Mutating a minibinder against Rv0887c

The starting design is a 69-residue, three-helix minibinder that sits against the strands, loops and a helical patch of Rv0887c, an uncharacterized protein from Mycobacterium tuberculosis.

Starting design: GKLTYREKVLQIFIEPFREESDMYLSGQGQTEEELIDALLFLRSGFIYYGFPEEFDKELEKFQEKLKKQ

Target: MSLSGPRIGRAHQQQGDTMAINVEPALSPHLVVDDAASAIDFYVKAFDAVELGRVPGPDGKLIHAALRINGFTVMLNDDVPQMCGGKSMTPTSLGGTPVTIHLTVTDVDAKFQRALNAGATVVTALEDQLWGDRYGVVADPFGHHWSLGQPVREVNMDEIQAAMSSQGDG

Folding the sequences together gives this model.
Amino acid sequence: MSLSGPRIGRAHQQQGDTMAINVEPALSPHLVVDDAASAIDFYVKAFDAVELGRVPGPDGKLIHAALRINGFTVMLNDDVPQMCGGKSMTPTSLGGTPVTIHLTVTDVDAKFQRALNAGATVVTALEDQLWGDRYGVVADPFGHHWSLGQPVREVNMDEIQAAMSSQGDG
Amino acid sequence: GKLTYREKVLQIFIEPFREESDMYLSGQGQTEEELIDALLFLRSGFIYYGFPEEFDKELEKFQEKLKKQ
Repeated sequence: MSLSGPRIGRAHQQQGDTMAINVEPALSPHLVVDDAASAIDFYVKAFDAVELGRVPGPDGKLIHAALRINGFTVMLNDDVPQMCGGKSMTPTSLGGTPVTIHLTVTDVDAKFQRALNAGATVVTALEDQLWGDRYGVVADPFGHHWSLGQPVREVNMDEIQAAMSSQGDG
Repeated sequence: GKLTYREKVLQIFIEPFREESDMYLSGQGQTEEELIDALLFLRSGFIYYGFPEEFDKELEKFQEKLKKQ
């Protein structure tokens, strides 16, 4: 008896005479950017991304690409208005983004600085937060937001409520 | 005639699907694991652009060819 058992939905799994493509349940962001080739280079530098693939489109832009960041898949492509009813879907075209993608990491100070060295800008300074994380937010050069956090202290609700009350009194 | 933009996008995904699967069938390519990784990557593109049935059809064609070997 195997203690770990077989793993379902992995690319390594074989099934009989038919090659099965098993997809594990996941949530993967799909980003639209103004220069996907440059964005891939940035994410490799900033977040130690591993490129999984890229597909050039008819005009030489990338119509599809995928990366592994922090063990998870992030997809991206250049803006392709022709497939979106003529509409641009980059943060620049939309005037911002409501989404922040959170990365829970080890050694957040080094990783936050790495993102800045690659060309990200600070949205929220890296600081210890009342909920026990060391946390900050950057904007990438393509207008997408990334928060980085490292749990550095265990905190219970009584401590959080006490901190919020003293802050509200000031 | 000339392909529409949508038809061009579909062909852009079908071509590498067939290149990867044909290379695997010829015995001159990646491992099964490497092929599956490539096809999963391509699948996400087919789905994003609205071609899930077309991916399934290409996969079925490949699986039929694989059984004949």

The binder's first helix lies along target V55, P58, I63 and M83. Its second sets F41 against the strands around target H64, and Y49 between target I63 and M83. All three helices meet the target loop carrying M19 and I21. Every structure and outcome here comes from computation, not experiment.

Each candidate mutates the running best, initially the starting design. Mutated residues belong to the binder, and the residues they touch belong to the target.

1. How do I12T, Y48T and E60A affect predicted binding? I12 touches target G57, P58 and I63, Y48 meets H30 and N77, and E60 has no steady partner. Predicted binding is about the same. The binder shifts, with T12 meeting target V55 and I63 and T48 keeping H30, so neither position seems to need its bulk.

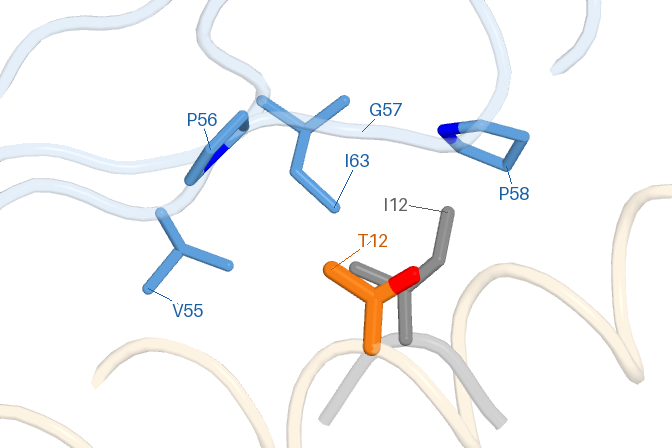
I12T, with the old side chain in gray, the new in orange, and target V55, G57, P58 and I63 in blue. Only one of the repeated predictions is pictured each time, with dashes for its possible hydrogen bonds; the discussion ignores those that don't recur across predictions.

2. Is the target predicted to be bound less tightly after G1S, Y5F and S44A? G1 makes no lasting contact, Y5 touches target P58, V80, Q82 and M83, and S44 hydrogen-bonds to H64. No, predicted binding is about equally tight. F5 loses only P58, while A44 grazes H64 and M75. The serine's hydrogen bond appears dispensable.

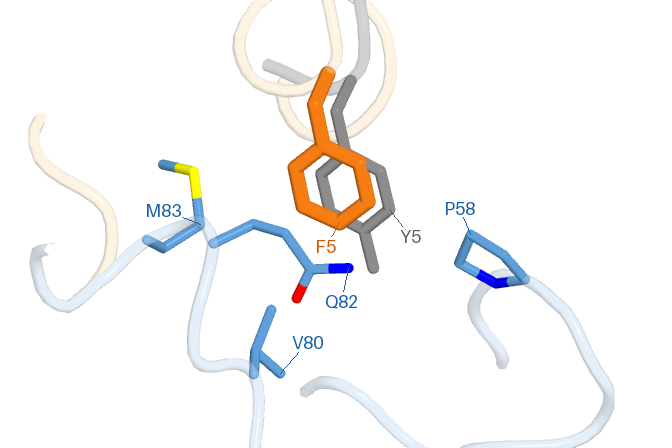
Y5F beside target P58, V80, Q82 and M83.

3. Which way do I12T, Y48H and E60A shift computed affinity? I12 lies against target G57, P58 and I63, Y48 against H30 and N77, and E60 is unengaged. Neither way: predicted affinity is essentially unchanged. T12 keeps G57 and P58, and the new histidine keeps H30, again suggesting that tyrosine is optional at 48.

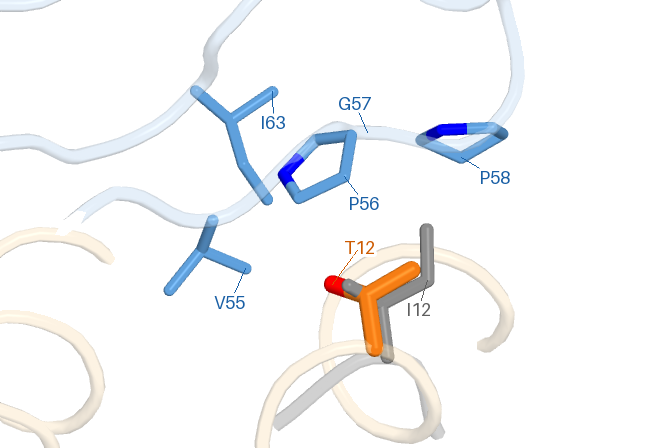
I12T near target V55, G57, P58 and I63.

4. What do I36V, S44G and Y48R do to modelled binding? I36 touches target A11 and M19, S44 bonds to H64, and Y48 meets H30 and N77. Predicted binding suffers. V36 trades M19 for I21, G44 only brushes H64, and R48 hydrogen-bonds to H30 and N77. Glycine and valine may destabilise the helix enough to outweigh those bonds, though no mutation is isolated.

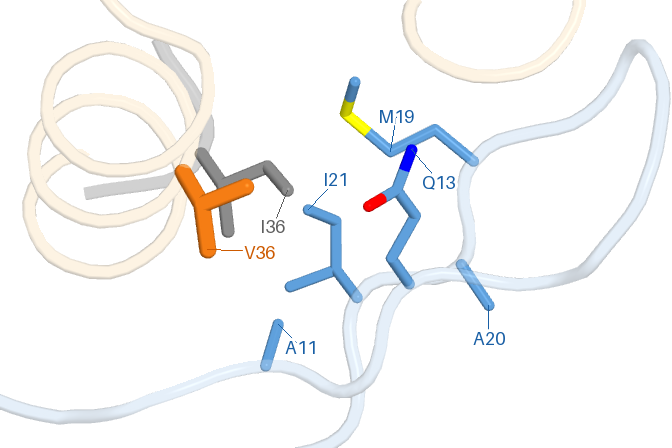
I36V with target A11, M19 and I21.

5. Is the grip expected to loosen with R6I, I36V and Y48L? R6 rests on target M83, I36 on A11 and M19, and Y48 on H30 and N77. Yes, predicted binding is far weaker. No reliable bound arrangement emerges, so contacts cannot explain it. I36V also appears in the previous setback, which makes it a suspect without proving it responsible.

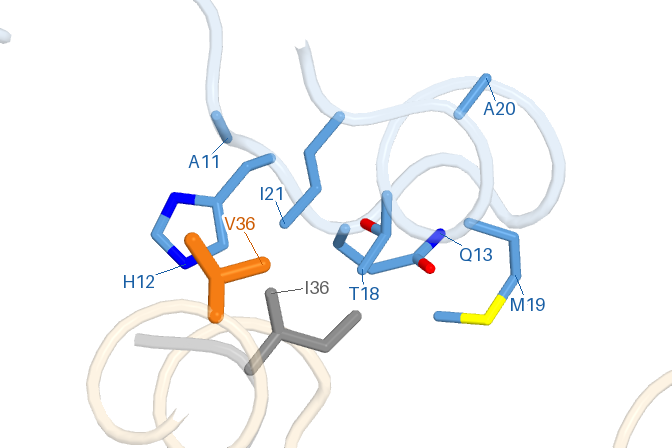
I36V among target A11, H12, M19 and I21.

6. Where does computed affinity go with Y5F, E32R and Y49F? Y5 touches target P58, V80, Q82 and M83, and E32 touches M19. Y49 lies against target I63 and M83 and hydrogen-bonds to the I63 backbone. Downward: predicted affinity drops. F5 loses P58, R32 adds a salt bridge to D17, and F49 keeps its neighbours but loses the bond. Since candidate 2 tolerates Y5F, the missing hydroxyl at 49 is a plausible cause.

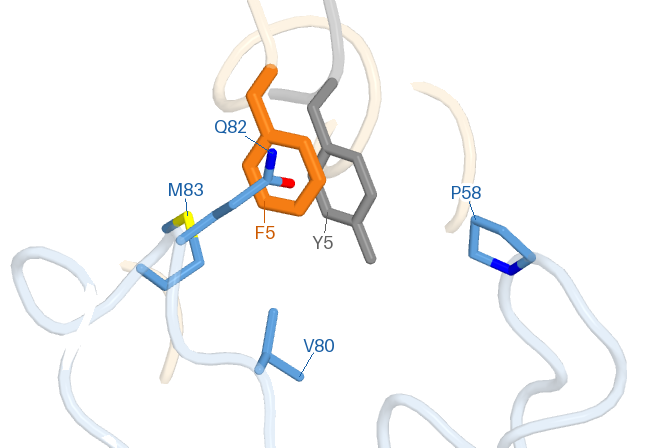
Y5F with target P58, V80, Q82 and M83.

7. What is the predicted effect of K2N, L3M and Q63N? K2 and L3 lack steady partners, while Q63 touches target T18 and bonds to the M19 backbone. It is neutral: modelled binding hardly changes. N63 keeps both interactions, so a shorter amide apparently serves.

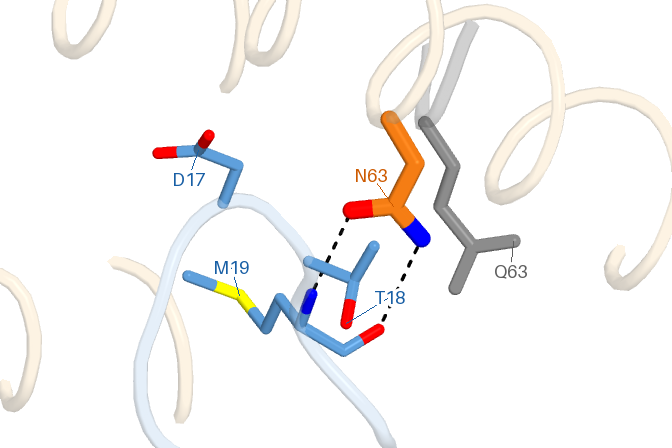
Q63N beside target D17, T18 and M19.

8. Is modelled binding weaker after Y5F, E19K and K68A? Of these positions only Y5 engages the target, at P58, V80, Q82 and M83. No, it is predicted to be about as tight. F5 again loses P58, and K19 and A68 find no steady partners. The hydroxyl at 5 seems to add little in this design.

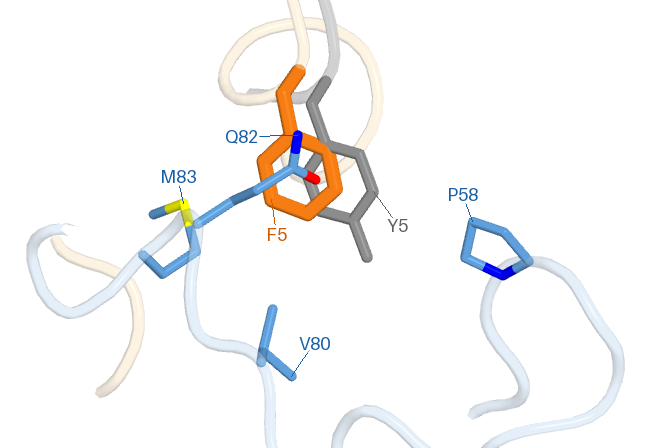
Y5F near target P58, V80, Q82 and M83.

9. In which direction do Y24M, Y49L and L59Y move computed affinity? Y24 touches target M19, Y49 spans I63 and M83 with its bond to the I63 backbone, and L59 touches I21. Predicted affinity falls steeply. M24 keeps M19 and Y59 bonds to the M19 and I21 backbones, but binder E32, L35 and I36 lose M19. L49 cannot bond to I63. Either loss could contribute.

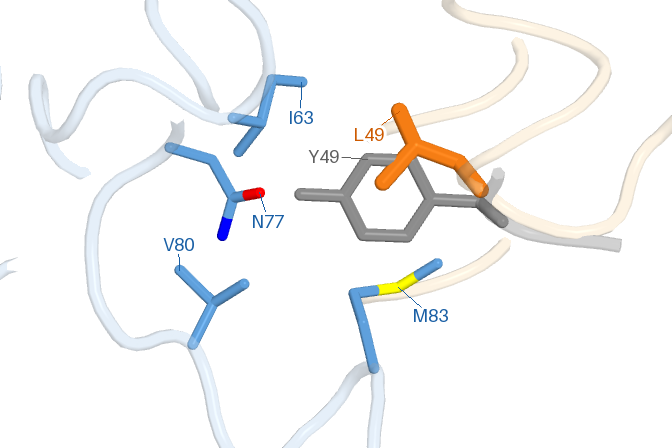
Y49L among target I63, N77, V80 and M83.

10. How does modelled binding respond to K8Q, Y49W and K67A? K8 grazes target P58, K67 grazes T18, and Y49 bonds to I63 while touching M83. Predicted binding improves slightly, and this becomes the running best. Q8 still grazes P58, and A67 has no steady contact. W49 keeps the backbone bond and lies against V80 and M83. Tryptophan probably suits this site because, like tyrosine, it combines an aromatic surface with a hydrogen-bond donor.

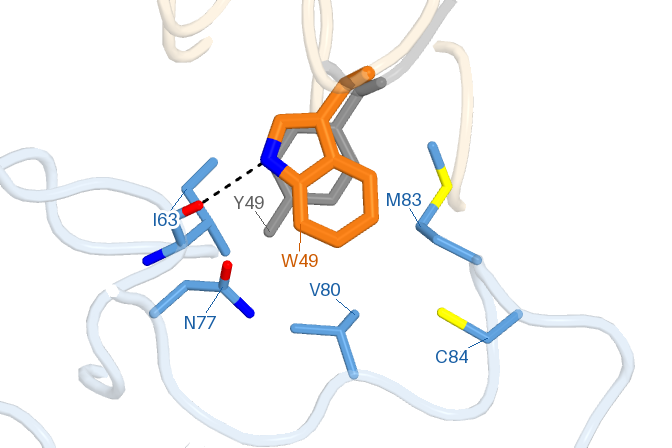
Y49W among target I63, N77, V80, M83 and C84.

11. Are P16E, E32R and Y48T expected to weaken the hold? P16 has no steady partner, E32 touches target M19, and Y48 now touches only H30. No, predicted binding is tighter, and all three mutations carry forward. E16 brushes V55, while R32 and T48 keep the same partners, so contacts explain little. Removing a proline may steady the first helix.

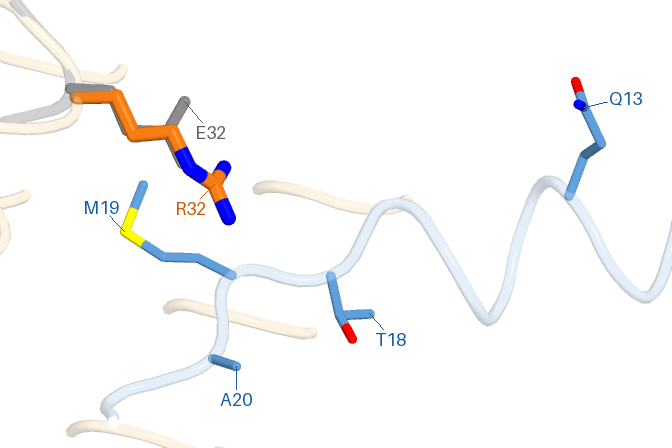
E32R beside target Q13, T18, M19 and A20.

12. Which way does computed affinity move with I12T, S44A and E60A? I12 now touches target G57 and P58, S44 bonds to H64, and E60 is unengaged. Predicted affinity edges upward, making this the running best. T12 meets I63, A44 skims H64 and M75, and binder Y5 gains a hydrogen bond to target D59. That bond or alanine's preference for helices may help.

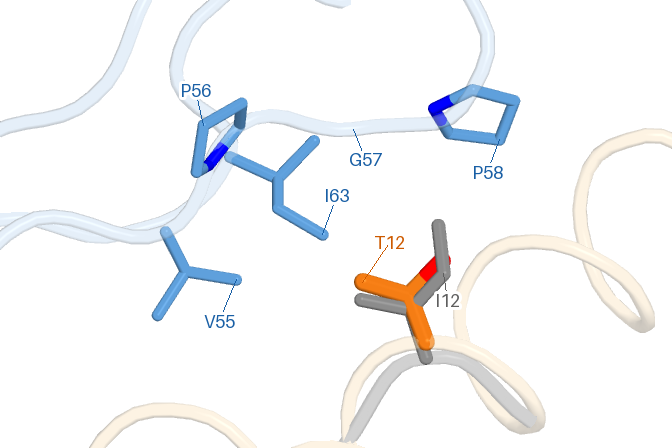
I12T with target V55, G57, P58 and I63.

13. How do L39W, W49V and L59W affect modelled binding? Both leucines touch target I21, while W49 bonds to the I63 backbone and now contacts N77, V80 and M83. Predicted binding suffers greatly. Both new tryptophans keep I21 and reach M19, but V49 scarcely reaches I63 and M83. Losing the ring and donor at 49 probably outweighs the added loop contacts.

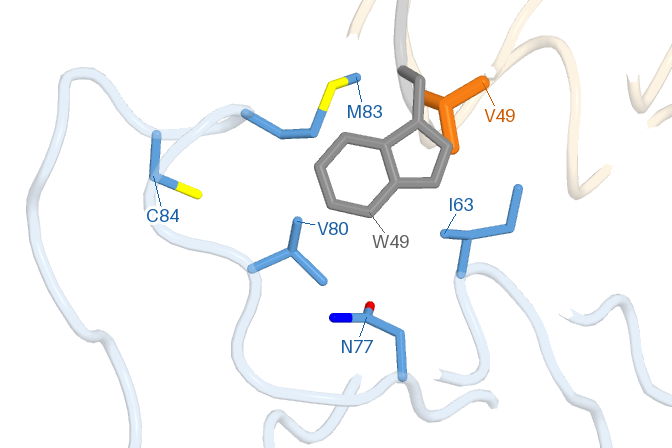
W49V among target I63, N77, V80 and M83.

14. Is the target expected to be held less tightly after F13I, F41H and A44N? F13 touches target V55, I63 and H64, F41 covers G53 to V55 and H64 to A66, and A44 skims H64 and M75. Yes, predicted binding is far weaker. I13 keeps only V55, H41 loses R54 and V55 despite an added bond to H64, and N44 meets M75. This strand surface seems to prefer broad nonpolar rings.

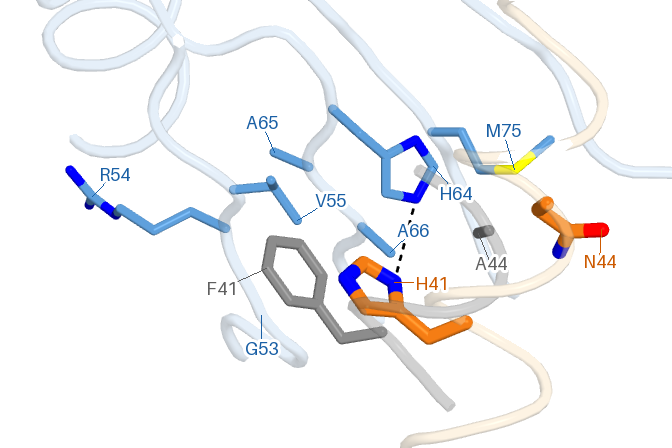
F41H and A44N with target G53 to V55, H64 to A66, and M75.

15. Where do G29A, R32E and F55Y take computed affinity? G29 and F55 lack steady contacts, and R32 touches target M19. Predicted affinity stays about level, and the running best stands. A29 remains unengaged, E32 keeps M19, and Y55 brushes I21. Charge at 32 apparently matters little, which argues against crediting E32R for candidate 11.

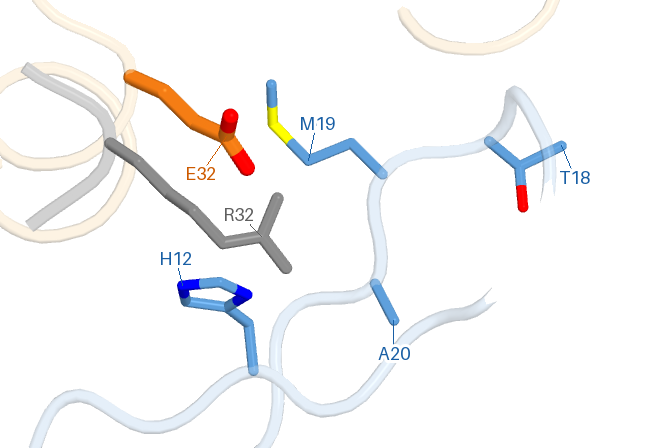
R32E beside target H12, T18, M19 and A20.

16. What do F41Y, G45H and L66Y do to predicted binding? F41 covers the target strands, both it and G45 form backbone hydrogen bonds to target H64, and L66 touches M19. Computed binding is far poorer. The complex is too uncertain to read contacts from, though larger side chains at 41 and 45 might crowd target H64.

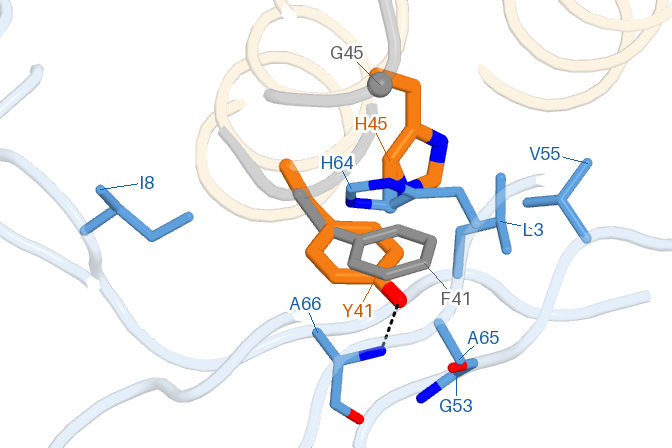
F41Y and G45H near target G53, V55 and H64 to A66.

17. Is binding expected to loosen with L35I, F41S and Q63Y? L35 touches target M19, F41 spans the strands around H64, and Q63 meets T18 and bonds to M19. Yes, it is predicted to loosen greatly. I35 keeps M19, and Y63 bonds to the I21 backbone instead. S41 hydrogen-bonds to H64 but gives up the ring's broad contact, probably the main cost.

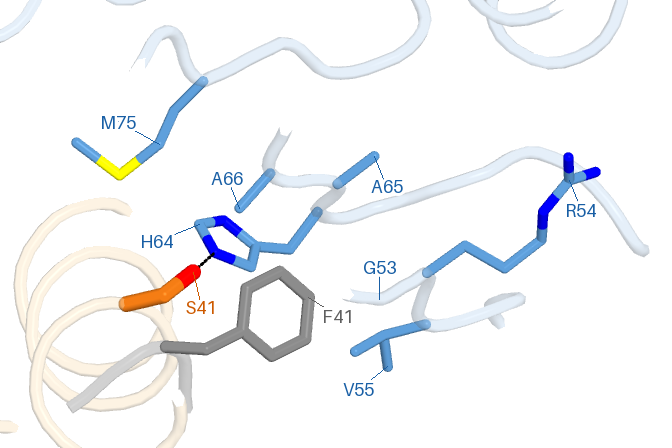
S41 replacing F41 beside target G53 to V55 and H64 to A66.

18. Which way do Q8V, T12L and Q63S shift computed affinity? Q8 now rests on target P58, T12 on I63, and Q63 on T18 with its bond to M19. Downward: predicted affinity drops. V8 only skims P58, L12 adds G57, and S63 keeps the backbone bond. Binder Y5 loses target D59 and V9 loses P58, so a poorer seat for the first helix may be responsible.

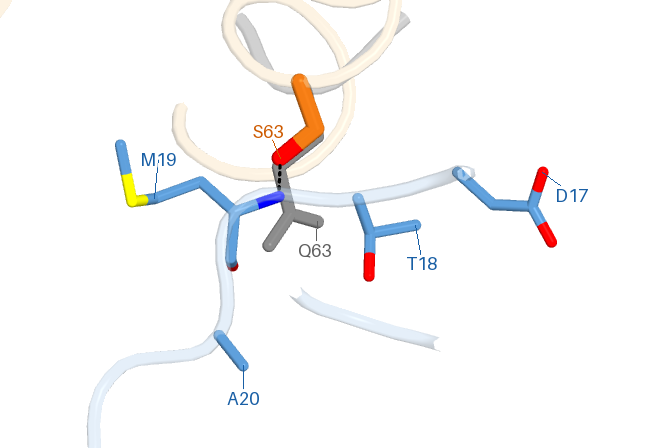
Q63S beside target D17, T18, M19 and A20.

The best design overall is candidate 12, predicted to bind far better than the start. It carries K8Q, Y49W and K67A from candidate 10, P16E, E32R and Y48T from candidate 11, and its own I12T, S44A and E60A.

Final design: GKLTYREQVLQTFIEEFREESDMYLSGQGQTREELIDALLFLRAGFITWGFPEEFDKELAKFQEKLAKQ

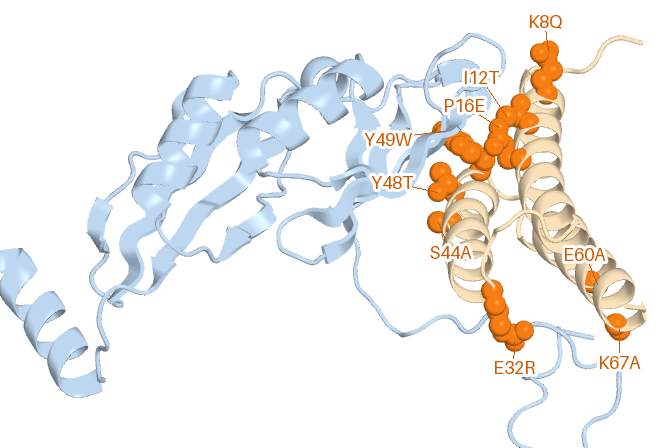
The final complex, with the target in pale blue, the binder in pale orange, and side chains that differ from the start as orange spheres.

Because the mutations come in groups, lessons about single positions are inferences. The predictions favor phenylalanine at binder 41 and 13, covering the target strands around V55 and H64, with small residues nearby: alanine or serine at 44 and glycine at 45. At 49 they favor tryptophan or tyrosine, aromatics that can donate a hydrogen bond to the target I63 backbone while touching M83.

Around this core, the favored design holds target M19 and I21 with binder Y24, L35, I36, L39, L40, L59, F62 and L66, plus an amide at 63. Binder Y5, Q8 and V9 seat the first helix on target P58, and replacing the proline at 16 may help. Threonine suffices at 12 and 48, and either charge serves at 32.

The predictions disfavor candidates that replace F41, remove the donor at 49, shorten I36, or put bulky aromatics at 59. New hydrogen bonds elsewhere do not appear to make up for lost aromatic contact at the core.